Side-chain swaps in a minibinder against a helix-turn-helix regulator

The target was a helix-turn-helix transcriptional regulator from Actinomycetes. Its binding site combined a helical surface of hydrophobic and charged side chains with a strand near the C-terminus.

Target sequence: MPGGTKSAPGPLTKAMTAIMRERMGRDGITKTALAAAVGISRPQVQKILTDQKRIDIEQMDEIFWALGLDARAEFLKAEAQTSDRHAEPSWKITPL

The starting design, a 92-residue minibinder: LKKVDRKELEKALEALDDIEKNSDKDGKEFISLLKEAIRKALENGGDAEILRKYTREVVRKKGKLVEKNSEILRIVFYLMRPGQAYKIEKLQ

Predicted starting complex, target first:
């Protein structure tokens, strides 16, 4: 049955989930372990990591936290990988 | 439990005001809600968990409006992890 994809992930989200998969592969983190760490089901993790389900921004942050990654820094990497749109930023936020 | 410095929350409001002026209708709507979340945190002494909770709610409800707006998303990710010192600068 074709599933509804009205909230299919865009390129920025796909870049973010690719970072998640890369870290999981590097550290041997299973989908089961990630699901337990962030409090969602393993099938939900599977759908998120295979870009079948759109994640909200807060879930992104929680997943990155569980993987030992700083979502703020990883978003900048993902943005650079998808940077065919260049909005001129008005403000910059940097860690001290 | 951590508190976010009132001064940093006020800088975040200023940054959001600037971004809002240059945003489309969807960005303006999202920013209005995000500013409300920051003001609720200020009413509660800059409580970091309150800021995170209300920011999460705005993102959950309306995050689609700004899913491709990287400037807004940069601020959202910092607000969802308040308590680390950071610097907000207006870019020329």
């Amino acid at each position: 049955m074709p599933g509804g994809t009205k909230s299919a992930p865009g390129p920025l989200t796909k870049a973010m989930t690719a970072i998640m998969r890369e870290r999981m592969g590097r550290d041997g983190i299973t989908k089961t372990a990630l699901a337990a760490a962030v409090g969602i089901s393993r099938p939900q993790v599977q759908k998120i990591l295979t870009d079948q389900k759109r994640i909200d921004i807060e879930q992104m942050d929680e997943i990155f936290w569980a993987l030992g990654l700083d979502a703020r820094a990883e978003f900048l990497k993902a943005e650079a990988q998808t940077s065919d749109r260049h909005a001129e930023p008005s403000w910059k936020i940097t860690p001290l | 439990l951590k508190k976010v410095d009132r001064k940093e929350l006020e800088k975040a409001l200023e940054a959001l005001d600037d971004i809002e002026k240059n945003s489309d209708k969807d960005g303006k709507e999202f920013i209005s809600l995000l500013k409300e979340a920051i003001r609720k945190a200020l009413e509660n002494g800059g409580d970091a968990e309150i800021l995170r909770k209300y920011t999460r709610e705005v993102v959950r409800k309306k995050g689609k409006l700004v899913e491709k707006n990287s400037e807004i998303l940069r601020i959202v990710f910092y607000l969802m992890r308040p308590g680390q010192a950071y610097k907000i600068e207006k870019l020329q």

The binder laid its fourth helix against the target's helices and paired a short strand with the target's strand. All structures and binding changes described here were computed by a model, and none was measured. Each step made one or more swaps in the current lead, the best design up to that point.

1. Phe77Ile altered the binder's fourth helix, where the phenyl ring lay among target Ile57, Met60, Ala71, Arg72 and Phe75. The variant was a poorer predicted binder and was dropped. The model could not place it reliably, perhaps because a shorter, branched side chain could not fill this largely hydrophobic pocket.

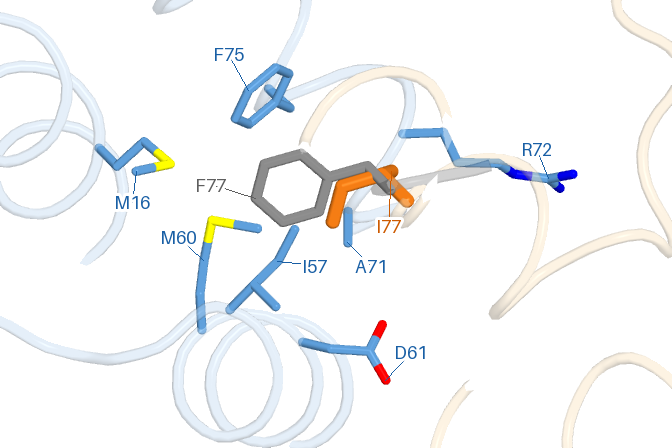
Phe77Ile near target Ile57, Met60 and Phe75, with the old side chain gray, the new one orange and target residues blue. These views use one predicted model apiece and draw its polar contacts as dashes; the discussion ignores those that don't recur across predictions.

2. Tyr78Trp replaced the neighboring ring, which touched target Arg72, Ile93 and Pro95. The predicted effect was positive, and this became the current lead. Tryptophan rested on target Ile93, while binder Ile19 reached target Trp91. The larger ring may have fitted better between the target's helix and strand, although its own contacts did not explain the gain.

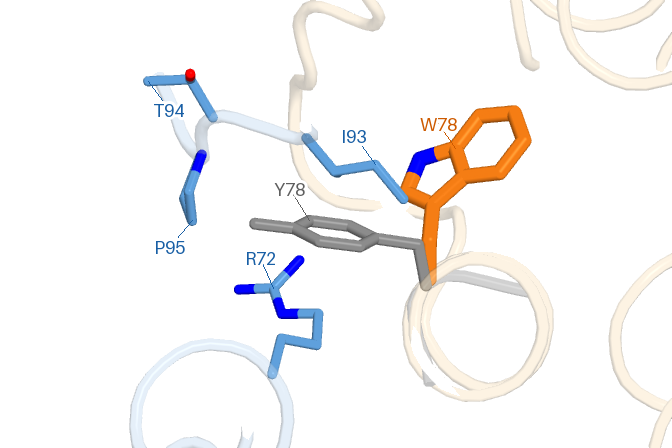
Tyr78Trp with target Arg72, Ile93 and Pro95.

3. Lys64Arg/Ile75Leu changed a third-helix lysine with no lasting target contact and an isoleucine that only grazed target Ile93. The pair was superior by the score, and both swaps were carried forward. Leu75 now packed against target Ile93, and Arg64 lay against target Arg54 despite their shared positive charge. Closer packing was a plausible cause, but neither swap was tested alone.

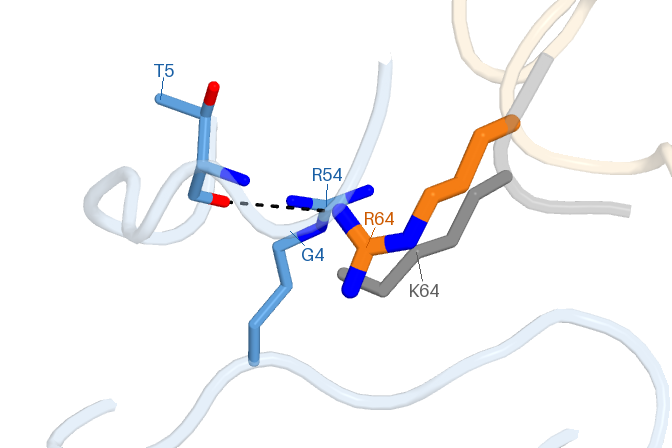
Lys64Arg with target Thr5 and Arg54.

4. Arg60Ile removed a third-helix arginine that formed a salt bridge with target Glu58. This design was expected to be a weaker binder and was set aside. Isoleucine still touched the glutamate but could not pair with its charge, which probably accounted for the loss.

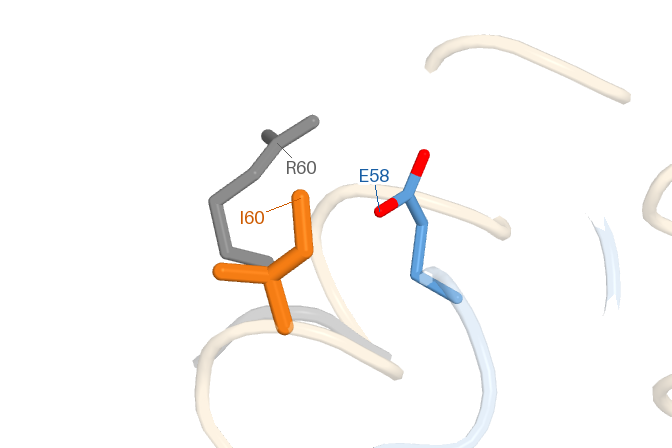
Arg60Ile with target Glu58.

5. Glu14Gly/Leu75Asn changed a first-helix residue lying on target Trp91 and the leucine lying on target Ile93. The predicted effect was strongly negative, so the current lead stood. No dependable binding arrangement emerged. Glycine tends to loosen helices and asparagine is a poor partner for a hydrophobic side chain, so either swap could have been responsible.

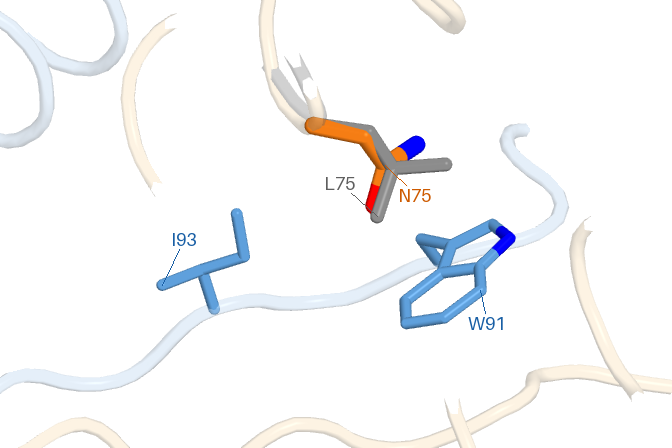
Leu75Asn with target Trp91 and Ile93.

6. Phe77Ile was tried again, now in a design whose ring also touched target Asp61. It was a much poorer predicted binder and was discarded. Once more the model found no convincing placement, suggesting that the swaps adopted since had not reduced the need for the ring.

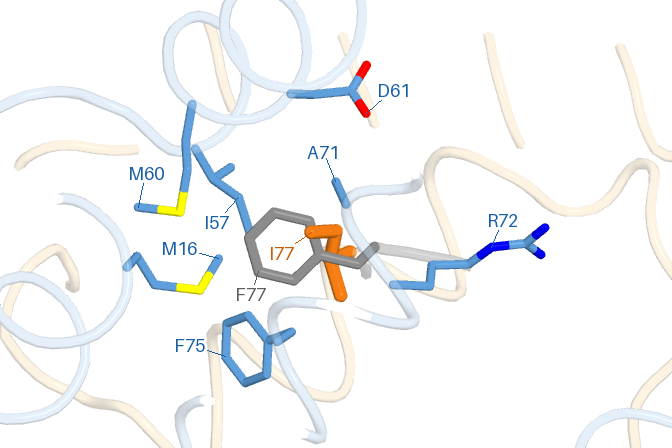
Phe77Ile with target Ile57, Asp61 and Phe75.

7. Phe77Ile/Lys87Thr combined that pocket swap with one in the binder's strand, where lysine made backbone hydrogen bonding with target Thr94 and lay against target Leu96. The pair was far inferior by the score and was not kept. The complex was too uncertain to show contacts. Phe77Ile alone had done similar damage, so little could be learned about threonine.

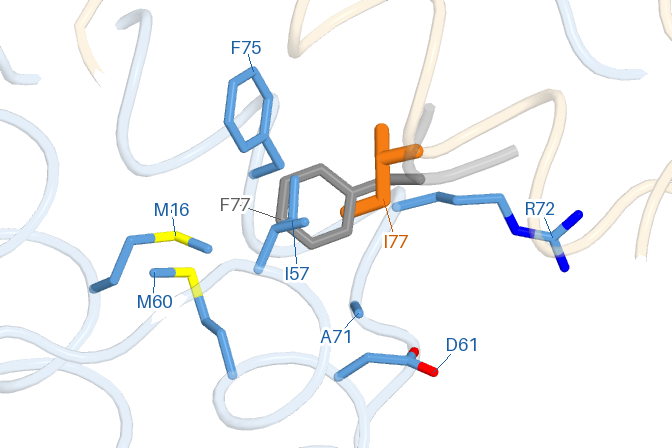
Phe77Ile, from the double swap, with target Met60, Ala71 and Phe75.

8. Trp78Tyr restored the original residue in place of a tryptophan that, in the current lead, leaned on target Arg72. The result was expected to be a much weaker binder, and tryptophan stayed. Tyrosine touched target Ile93 instead. A broad indole can lie flat against arginine, and the smaller ring may have offered too little surface.

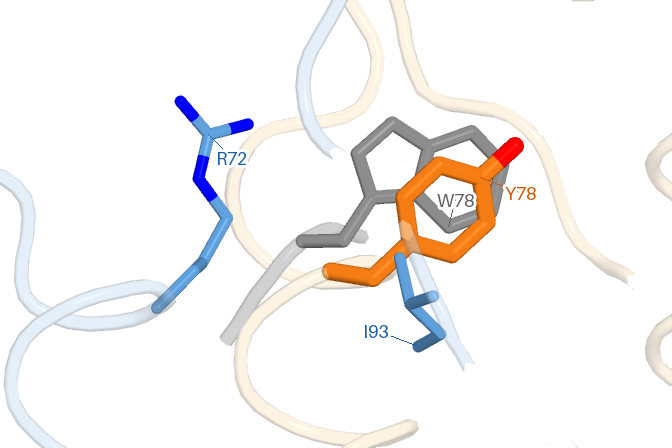
Trp78Tyr with target Arg72 and Ile93.

9. Arg64Ala/Arg74Leu removed the arginine beside target Arg54 and another in the fourth helix. The latter touched target Phe75, Leu76 and Pro89, formed a salt bridge with target Glu79 and hydrogen-bonded to the target's Trp91 backbone. The predicted effect was sharply negative, and both arginines were retained. Ala64 made no persistent contact, while Leu74 packed against target Arg72, Phe75, Leu76 and Ile93. The missing polar bonds at position 74 were a likely cause, though the alanine may have contributed.

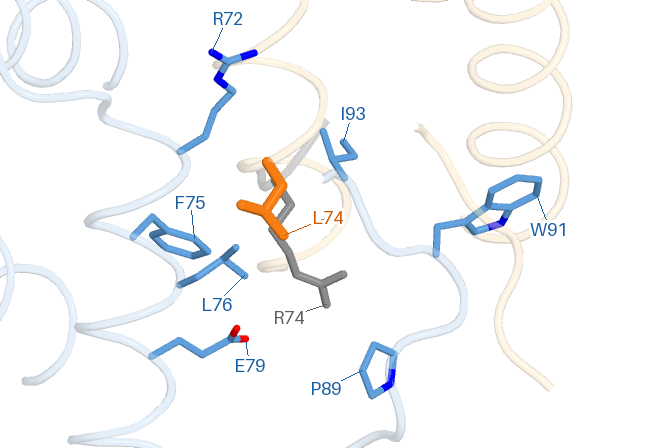
Arg74Leu with target Phe75, Glu79 and Trp91.

10. Glu67Gln/Phe77Leu changed a loop glutamate, salt-bridged to target Arg54, together with the pocket phenylalanine. This was a far poorer predicted binder, leaving the current lead in place. Glutamine hydrogen-bonded to target Arg54 without pairing charges, and leucine stayed in the pocket but lost target Met60 and Asp61. Incomplete filling would fit the isoleucine results, although the effects of the two swaps could not be separated.

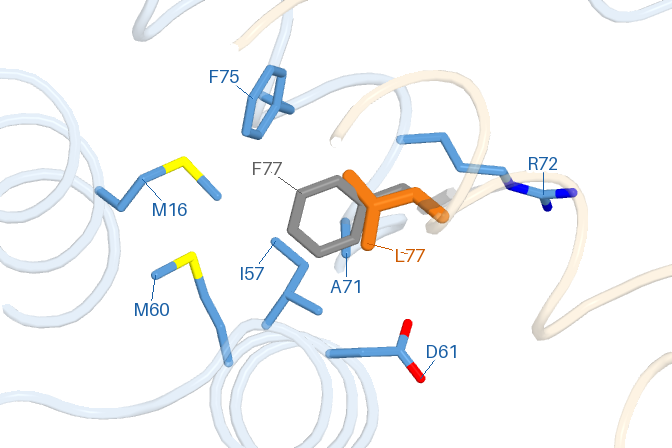
Phe77Leu with target Ile57, Met60 and Asp61.

11. Glu67Lys/Arg74Leu replaced the binder's salt-bridge partners for target Arg54 and Glu79, respectively. By the score the design was inferior, and it was dropped. Lys67 had no stable contact, as might be expected of a positive charge near arginine, and Leu74 packed as in step 9. Losing either bridge could have hurt, but the contacts did not show why the penalty was milder than in that step.

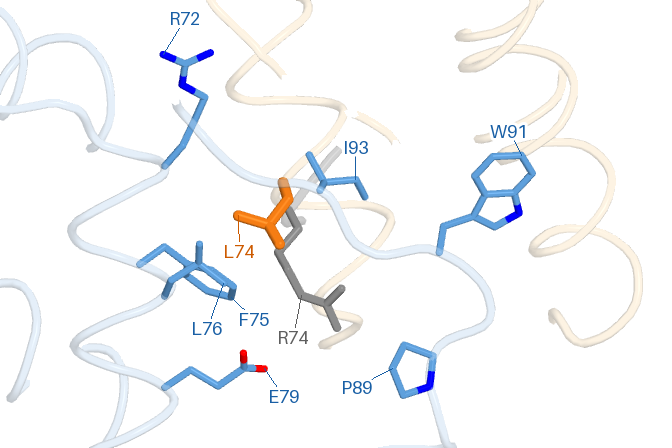
Arg74Leu with target Leu76, Glu79 and Ile93.

12. Arg56Leu changed a third-helix arginine that lay on target Glu58 and formed salt bridges with it and target Glu62. The variant was expected to be a stronger binder and became the current lead. Leucine kept the packing on target Glu58, and binder Arg60 now packed there too. Possibly the old bridges were worth little with Arg60 already pairing with that glutamate, and leucine allowed a snugger fit.

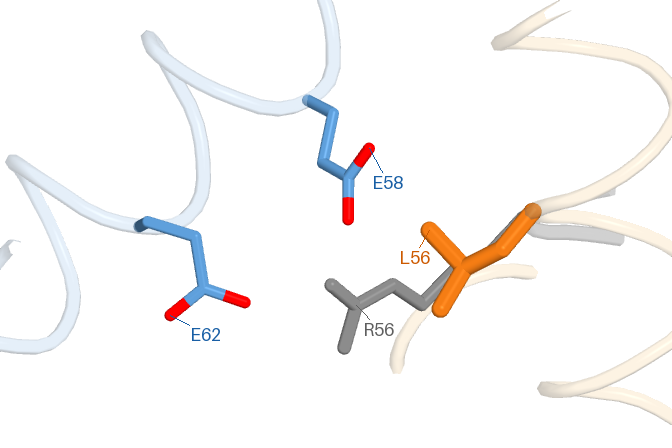
Arg56Leu with target Glu58 and Glu62.

13. Trp78Tyr was repeated in the current lead, where the indole touched both target Arg72 and Ile93. Its predicted effect was strongly negative, so it was rejected. Tyrosine held only target Ile93, supporting the inference that the larger ring better spanned the space between helix and strand.

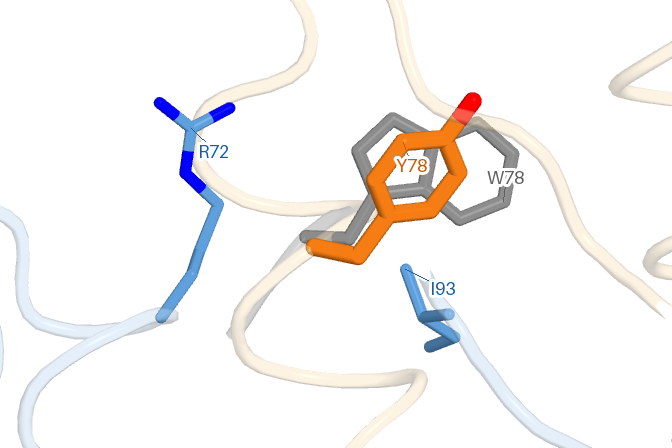
Trp78Tyr beside target Arg72 and Ile93.

14. Ala15Ser/Arg52Tyr changed a first-helix alanine resting on target Trp91 and a third-helix arginine salt-bridged to target Glu62. The design was far inferior by the score and went no further. Its position on the target could not be modelled with confidence. A polar hydroxyl against the indole, the loss of the charge pair, or both might have been responsible.

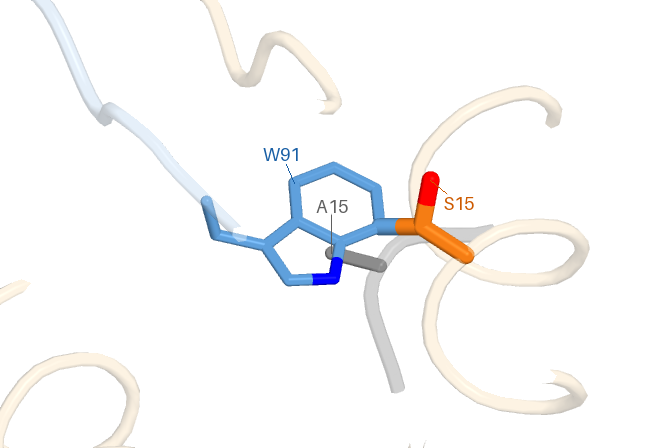
Ala15Ser with target Trp91.

15. Ala15Tyr/Arg74Met replaced the same alanine on target Trp91, along with the arginine that lay on target Phe75 and Leu76 and paired with target Glu79. A much weaker binder was predicted, and neither swap was kept. Tyr15 touched target Trp91 and Ile93, and Met74 touched target Phe75, Leu76 and Ile93. The salt bridge was gone, as was binder Glu71's hydrogen bonding to target Ser90. These losses may have outweighed the packing, though crowding by tyrosine was also possible.

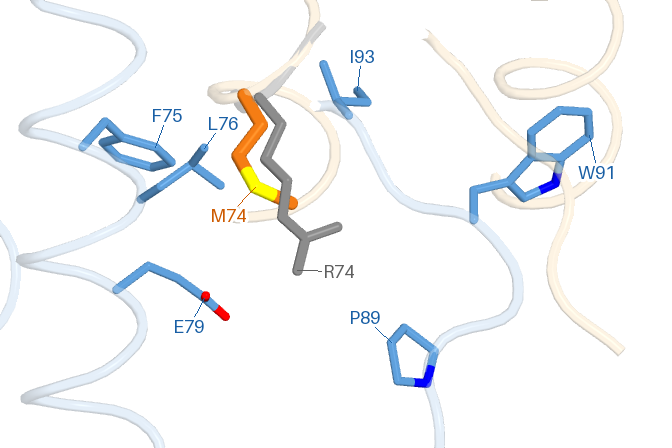
Arg74Met with target Phe75, Leu76 and Glu79.

16. Ala15Val/Lys68Asn again changed the alanine on target Trp91, this time with a loop lysine that had no regular target contact. The result was a better predicted binder and took over as the current lead. Valine stayed on target Trp91, which binder Ile19 and Glu71 now also touched, while binder Glu14 lost contact. Asn68 remained unengaged. A modestly larger hydrophobic side chain may have improved the fit around the indole, but an indirect benefit from asparagine could not be excluded.

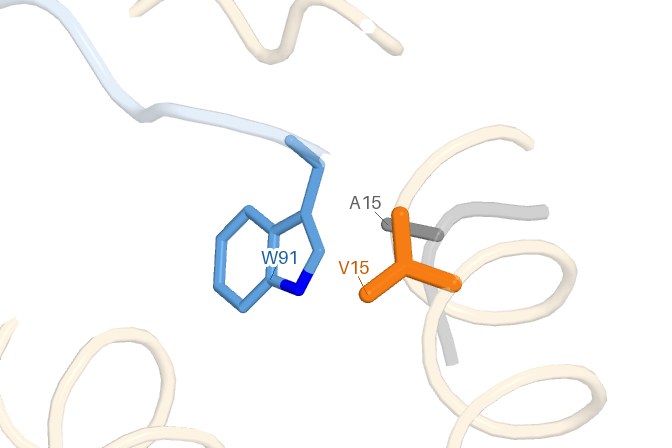
Ala15Val with target Trp91.

17. Arg74Leu was tested alone. The arginine lay against target Phe75, Leu76, Trp91 and Ile93, paired with target Glu79 and hydrogen-bonded to the target's Trp91 backbone. The predicted effect was strongly negative, and arginine stayed. Leucine preserved the packing and added target Arg72, but made neither polar bond. This suggested that the position needed arginine's charged tip as well as its hydrocarbon stem.

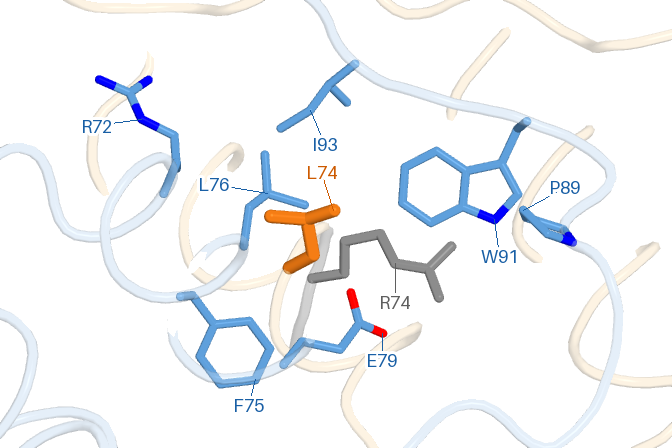
Arg74Leu with target Glu79, Trp91 and Ile93.

The best design overall came from step 16 and carried Ala15Val/Arg56Leu/Lys64Arg/Lys68Asn/Ile75Leu/Tyr78Trp. It was a far better predicted binder than the start, with a confidently modelled interface.

Final sequence: LKKVDRKELEKALEVLDDIEKNSDKDGKEFISLLKEAIRKALENGGDAEILRKYTLEVVRKKGRLVENNSEILRLVFWLMRPGQAYKIEKLQ

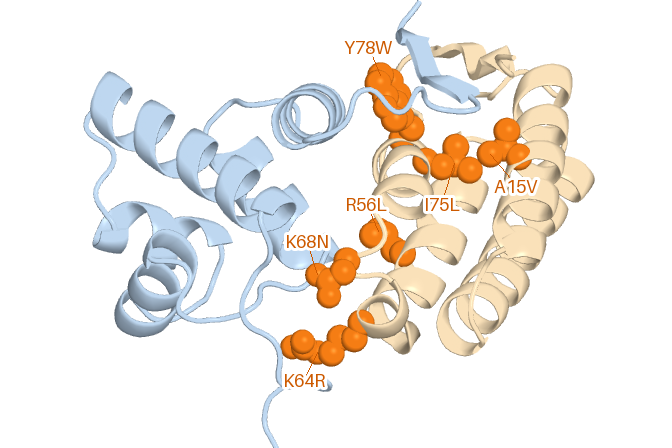
The whole final complex, with the target pale blue, the binder pale orange and side chains that differ from the start as orange spheres.

The predictions favored an interface centered on the binder's fourth helix. It needed phenylalanine at 77 for the pocket around target Ile57, Met60 and Phe75, tryptophan at 78 between target Arg72 and Ile93, and arginine at 74 to combine packing with a salt bridge to target Glu79. In the third helix, the predictions preferred arginine at 60 and leucine at 56, both facing target Glu58.

Evidence from paired swaps was less certain, but favored valine at binder position 15 and leucine at 75 near target Trp91, and glutamate at 67 opposite target Arg54. Backbone pairing with the target's strand persisted in the final design, though its importance was never isolated. By these predictions, the things to avoid were aliphatic replacements for binder Phe77, a smaller ring at 78 and uncharged side chains at 60 or 74, even when they kept contact with the target.